Nanobody changes against glycine cleavage system H protein

The target is glycine cleavage system H protein from Acholeplasmataceae: MKKFHKNHLWIKIEGNTAKVGLTSFKLADIGALNFLDLPEEGTRVLKDEGFGSYESTKTTGTFISPVSGVITKVNKDILDNPSSYDMMASEEAILELSDINLDEVNELLTEEEYEAYLENIEH

The starting nanobody, numbered sequentially like the target, is: QVQLQESGGGLVQPGGSLRLSCAASGDFSSVKAVGWYRQAPGHQRELVAVKLSGLSASYTESVKGRFTISRDNARKMVYLQMNSLKPEDTAVYYCNARLSYLLSSSADKYDYWGQGTQVTVSS

Backbone model:
Amino acid sequence: MKKFHKNHLWIKIEGNTAKVGLTSFKLADIGALNFLDLPEEGTRVLKDEGFGSYESTKTTGTFISPVSGVITKVNKDILDNPSSYDMMASEEAILELSDINLDEVNELLTEEEYEAYLENIEH
Amino acid sequence: QVQLQESGGGLVQPGGSLRLSCAASGDFSSVKAVGWYRQAPGHQRELVAVKLSGLSASYTESVKGRFTISRDNARKMVYLQMNSLKPEDTAVYYCNARLSYLLSSSADKYDYWGQGTQVTVSS
């Protein structure tokens, strides 16, 4: 099951585990990534709280967690080569979570709701 | 409601150039992303270049620096300029238009495709 957050993260949920990444819209909007700062595996993240940061050619920003859970894997290939994570690679996850709060998943956007949200914020 | 027709394919020597054109009819102003895909015999169709409206373009690694996608809204045209062509670029090239910024498989339901144009690079 795939869901979306207004901060432009996607989440793929399977049972009580999940993969998290940036949408193609976000990756196209920020330009080439220079740096990602993600927490270590084992770190607990909380819904709607900052957990990491990025720097791109255009801007800097903070990653906001779409759900509460525990980081079980960080995508080392992306951390080692951030510019490889562009809009064509948007299906790749930046991290994986376990022990996710399934009740929080209901507050996330469906694909159709996220697309409607994008229509409202674009020119 | 968007119809696409490619043109400009043909036979070219290695190192040569071609410019593919894609004429759109219908509601082109609603198109959020345009792209070019290619499919060689015995291979899966692969994304070559994509341009999100108002945002950056991205290219598969094997064509970076050689191919350029562009979009002309006034003429309802999408182009692929292909320089320094190699035999491995031989394929049928397809124009794609999306009503969505998302490049995921779920977003493909908003896709419109041309019929393709053959590019053959051989000595």

All structures and binding outcomes here are computer predictions, not measurements.

1. Q: Binder Lys32 (CDR1) forms salt bridges with target Glu119 and Glu122. Ser56 (CDR2) hydrogen-bonds to the backbone of target Ala28, and the Ala107 backbone (CDR3) to target Glu111. Would p.Lys32Arg/p.Ser56Arg/p.Ala107Asp bind better or worse? A: Worse, by prediction, so the starting design remains the incumbent. Arg32 keeps only the Glu119 bridge, Arg56 merely grazes the target, and Asp107 has no lasting contact. The lost bonds may explain this, though no single change can be blamed.

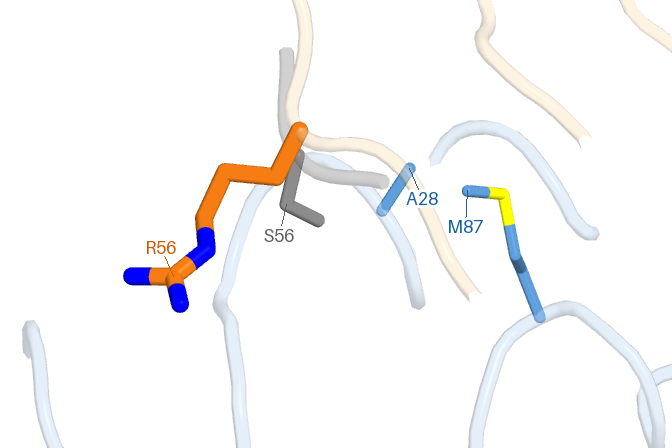
Binder p.Ser56Arg beside target Ala28 and Met87, with the old side chain gray, the new one orange and target residues blue. Only one of the repeated predictions is pictured each time, with dashes for its possible hydrogen bonds; the description keeps to bonds found in a majority of the models.

2. Q: Binder Gly54 (CDR2) has no regular contact. In CDR3, Ser100 hydrogen-bonds to target Glu115, while Tyr101 bonds to target Ser24 and Glu122 and lies against Phe25 and Leu118. What happens with p.Gly54Gln/p.Ser100Asn/p.Tyr101Ile? A: Predicted binding decreases, and the incumbent stays. Gln54 brushes target Glu122, and Asn100 touches Glu115 without bonding. Ile101 keeps the hydrophobic contacts and bonds to Glu115 through its backbone, but loses Ser24 and Glu122. Disturbed hydrogen bonding is a plausible cost.

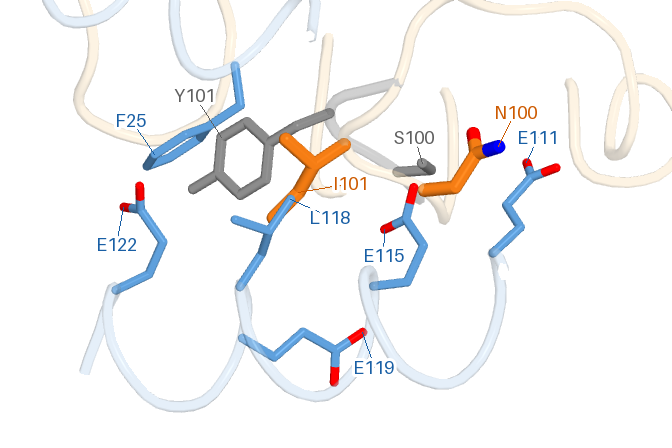
Binder p.Tyr101Ile/p.Ser100Asn with target Phe25, Glu115, Leu118 and Glu122.

3. Q: Binder Ser105 (CDR3) only skims target Glu91. Does p.Ser105Lys tighten or loosen binding? A: Seemingly neither in the model, and the change is dropped. Lys105 also just skims Glu91, although binder Lys64 gains a salt bridge with target Asp86. This position is probably too peripheral for its charge to matter.

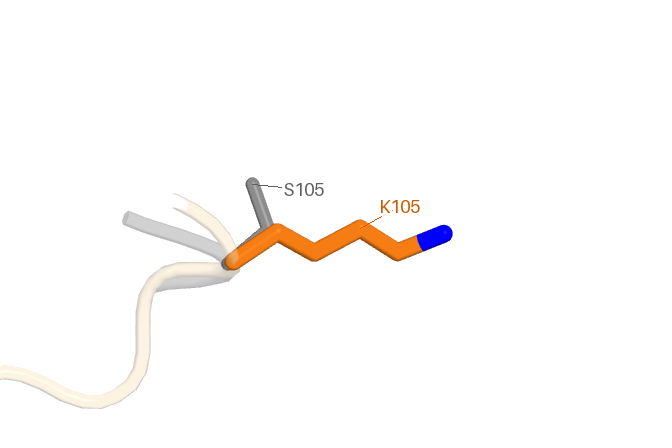
Binder p.Ser105Lys, with no target residue near enough to draw.

4. Q: In CDR2, binder Leu55 rests against target Phe25, Ala28 and Asp29, while Ser58 bonds to target Asp86 and touches Met87 and Met88. Ser106 (CDR3) bonds to target Glu111. Is p.Leu55Arg/p.Ser58Thr/p.Ser106Thr a gain, a loss or neutral? A: A predicted gain, making this the incumbent. Arg55 keeps leucine's contacts and adds salt bridges to target Asp29 and Glu122. Thr58 touches the same loop without the hydrogen bond, and Thr106 retains its bond. Arginine's long stem and charged tip plausibly suit this acid-edged hydrophobic patch, but its contribution is not isolated.

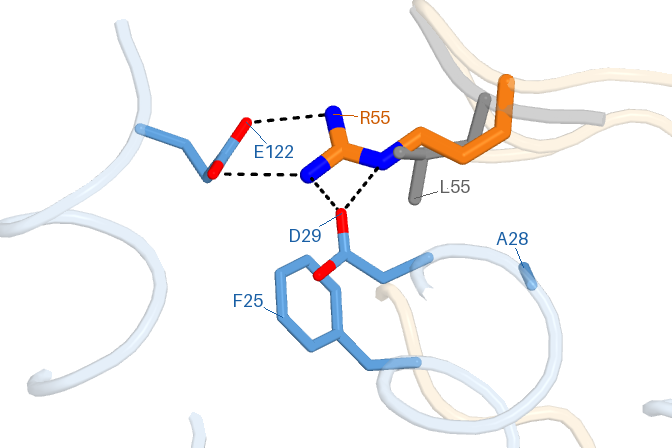
Binder p.Leu55Arg with target Phe25, Ala28, Asp29 and Glu122.

5. Q: Binder Leu52 (CDR2) contacts target Phe25, Ala28 and Met87, Arg55 bridges target Asp29 and Glu122, and Leu99 (CDR3) grazes target Glu119. Would p.Leu52Glu/p.Arg55Tyr/p.Leu99Thr bind better or worse than the incumbent? A: Far worse, by prediction, and it is discarded. No reliable binding arrangement emerges, so new contacts cannot be read. Placing an acid against hydrophobic residues while removing a positive charge is a likely problem.

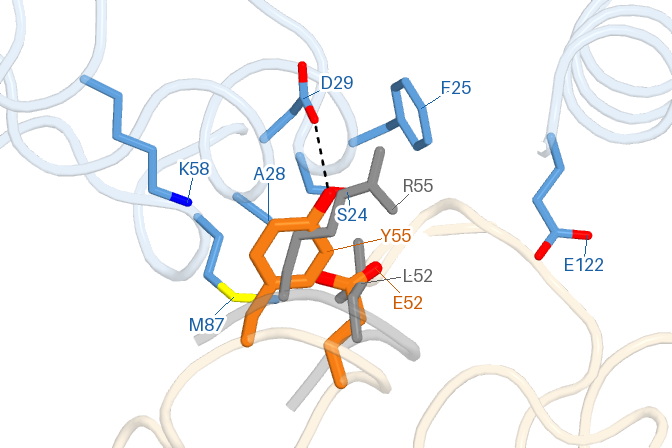
Binder p.Arg55Tyr/p.Leu52Glu with target Phe25, Ala28, Asp29, Met87 and Glu122.

6. Q: Binder Ser100 hydrogen-bonds to target Glu115. What happens with p.Ser100Asn alone? A: Computed binding decreases, so serine stays. Asn100 touches Glu115 without bonding, and the nanobody shifts, separating its Leu52 from target Met87 and its Arg55 from target Phe25. The small hydroxyl seems to fit where the longer amide does not.

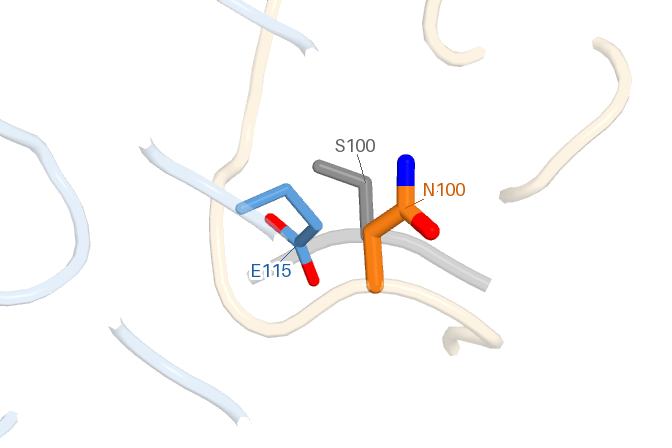
Binder p.Ser100Asn with target Glu115.

7. Q: Binder Lys32 bridges target Glu119, Thr58 lies along target Asp86, Met87 and Met88, and Tyr59 (CDR2) brushes that loop. Does p.Lys32Tyr/p.Thr58Ile/p.Tyr59Trp tighten or loosen binding? A: It loosens it greatly, by the look of the prediction, and the incumbent stands. The model cannot place this variant with confidence. Lost charge or added bulk could be responsible.

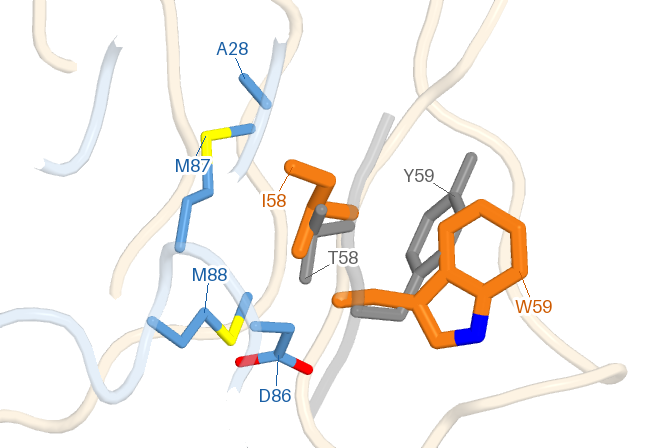
Binder p.Thr58Ile/p.Tyr59Trp, laid onto the earlier pose, with target Asp86, Met87 and Met88.

8. Q: Binder Leu103 (CDR3) sits against target Ser24 and Met87, its backbone bonding to Ser24. Is p.Leu103Gly a gain, a loss or neutral? A: A large predicted loss, so leucine stays. Gly103 makes only glancing contacts, and the nanobody moves, pulling its Leu47 and Val50 off target Met88. Leucine probably both fills space and steadies the backbone for its bond.

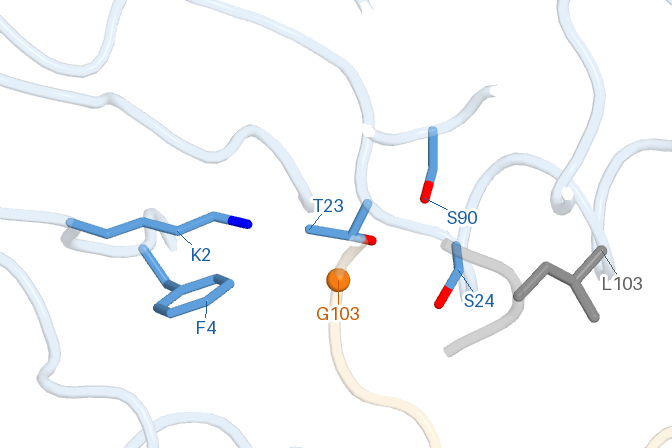
Binder p.Leu103Gly, with the old binder laid onto the new pose, near target Phe4, Thr23 and Ser24.

9. Q: Binder Arg55 covers target Phe25 and Ala28 and bridges Asp29 and Glu122. Would p.Arg55Ser bind better or worse? A: Much worse in the model, so arginine stays. Ser55 holds no contact, the pose shifts, and binder Leu52 leaves target Ala28 and Met87. Serine appears too short for a patch that both leucine and arginine reach.

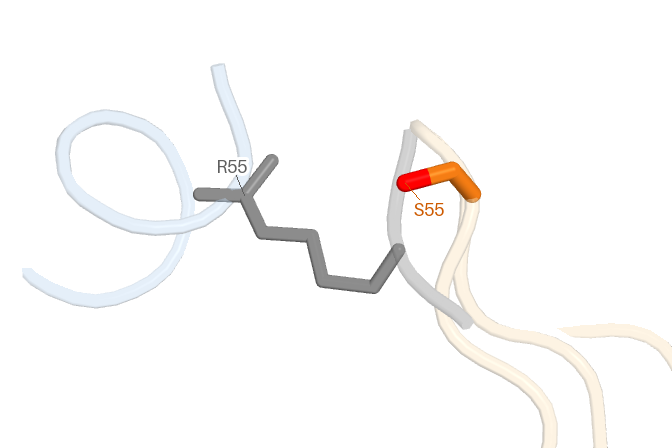
Binder p.Arg55Ser, with the old binder laid onto the new pose and no target residue near enough to draw.

10. Q: Binder Lys32 bridges target Glu119, Ser105 has no stable partner, and Thr106 bonds to target Glu111. What happens with p.Lys32His/p.Ser105Asn/p.Thr106Arg? A: Predicted binding falls sharply, leaving the incumbent in place. His32 offers Glu119 a hydrogen bond instead of a salt bridge, Asn105 skims target Glu91, and Arg106 loses contact as the pose shifts. Positive charge near an acid apparently does not guarantee a pairing.

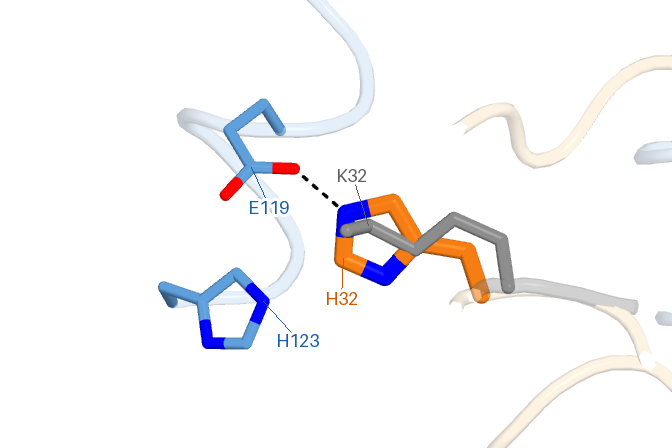
Binder p.Lys32His with target Glu119 and His123.

11. Q: Binder Leu102 (CDR3) nestles against target Phe4, Glu111 and Tyr114. Does p.Leu102Ser tighten or loosen binding? A: It loosens it markedly, the model suggests, so leucine stays. Ser102 gives up those contacts for a backbone bond to target Glu115, while binder Ser100 loses its own bond there. Hydrophobic bulk against the aromatic rings seems to be what matters.

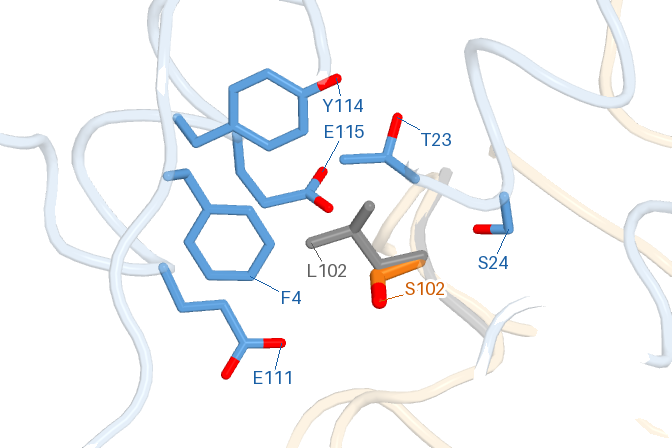
Binder p.Leu102Ser with target Phe4, Glu111, Tyr114 and Glu115.

12. Q: Binder Ala57 (CDR2), Arg98 and Asp111 (both CDR3) make no lasting target contact. Is p.Ala57Pro/p.Arg98Asn/p.Asp111Asn a gain, a loss or neutral? A: A computed gain, and the new incumbent. The replacements also stay clear of the target, but binder Tyr101 gains a backbone bond to target Glu115 and contact with Glu119. An indirect effect on loop shape is possible, with no one change singled out.

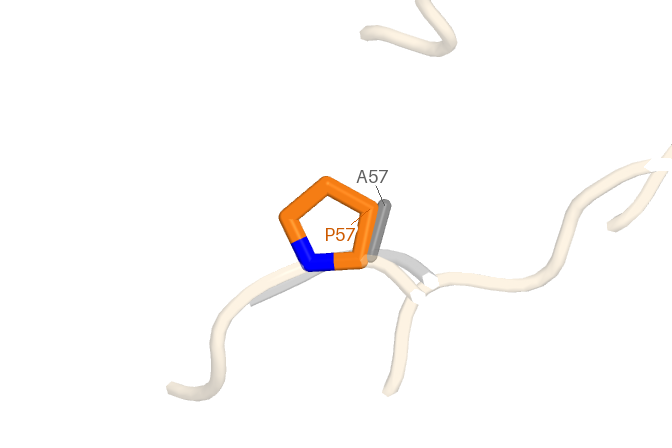
Binder p.Ala57Pro, with no target residue near enough to draw.

13. Q: Binder Leu52 touches target Phe25 and Ala28, Arg55 bridges target Asp29 and Glu122, and Thr58 lines the target's Asp86–Met88 loop. Would p.Leu52Trp/p.Arg55Tyr/p.Thr58Met bind better or worse? A: Far worse, by prediction, so the incumbent stays. Trp52 contacts target Met87 instead, while Met58 keeps the loop contacts. Tyr55 hydrogen-bonds to Asp29 but forms no salt bridge. Neither aromatic side chain retains target Phe25, which may add to the cost.

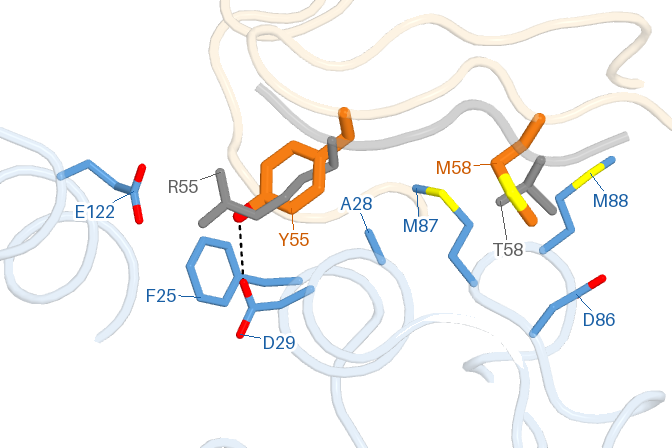
Binder p.Arg55Tyr/p.Thr58Met with target Phe25, Ala28, Asp29, Asp86, Met87, Met88 and Glu122.

14. Q: Binder Gly54 has no regular target contact. What happens with p.Gly54Pro? A: Modelled binding increases, and this becomes the incumbent. Pro54 has no steady partner either, so contacts do not explain the result. Proline may stiffen CDR2 next to binder Arg55.

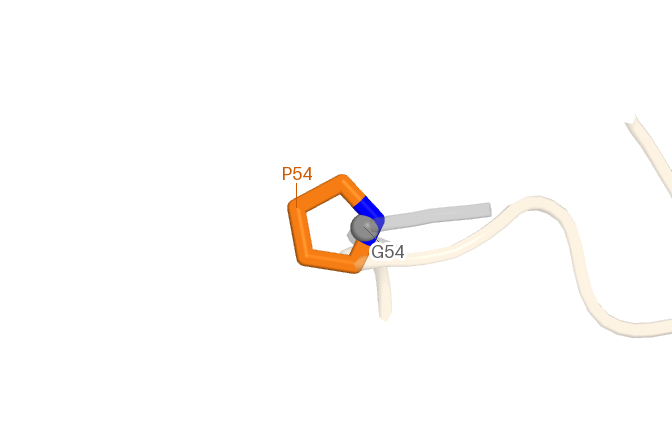
Binder p.Gly54Pro, with no target residue near enough to draw.

15. Q: Binder Lys32 forms a salt bridge with target Glu119. Does p.Lys32Asn tighten or loosen binding? A: It appears to loosen it in the model, so lysine stays. Asn32, shorter and uncharged, loses the contact. Since even arginine appears only in a lower-ranked combination, lysine's particular reach may matter along with its charge.

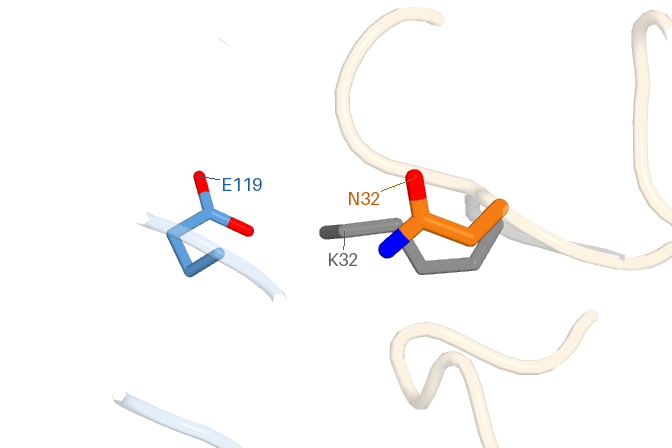
Binder p.Lys32Asn with target Glu119.

The best design comes from trial 14 and carries p.Gly54Pro/p.Leu55Arg/p.Ala57Pro/p.Ser58Thr/p.Arg98Asn/p.Ser106Thr/p.Asp111Asn. It is predicted to bind far better than the start, with a confidently modelled interface.

Its sequence is: QVQLQESGGGLVQPGGSLRLSCAASGDFSSVKAVGWYRQAPGHQRELVAVKLSPRSPTYTESVKGRFTISRDNARKMVYLQMNSLKPEDTAVYYCNANLSYLLSSTADKYNYWGQGTQVTVSS

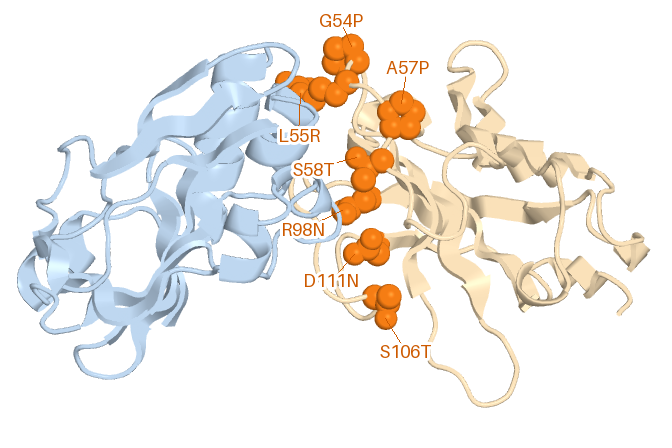
The final complex, with the target pale blue, the binder pale orange and side chains that differ from the start as orange spheres.

Against this target, the predictions favor hydrophobic contacts flanked by well-placed positive charges. Binder Leu102 meets target Phe4 and Tyr114, Leu103 meets Ser24 and Met87, and Leu52 and Tyr101 cover Phe25. Binder Leu47 (framework), Val50 and Thr58 rest on the target's methionine loop. The acidic helices favor binder Arg55 for target Asp29 and Glu122, Lys32 for Glu119, and the small hydroxyl of Ser100 for Glu115. Away from the contacts, proline is favored at binder position 54, and possibly at 57.

The predictions argue against shrinking binder positions 55, 102 or 103, or putting asparagine at 32 or 100. Less certainly, because these changes come only in combination, they disfavor an acid or tryptophan at 52, tyrosine at 55, and arginine at 56 or 106.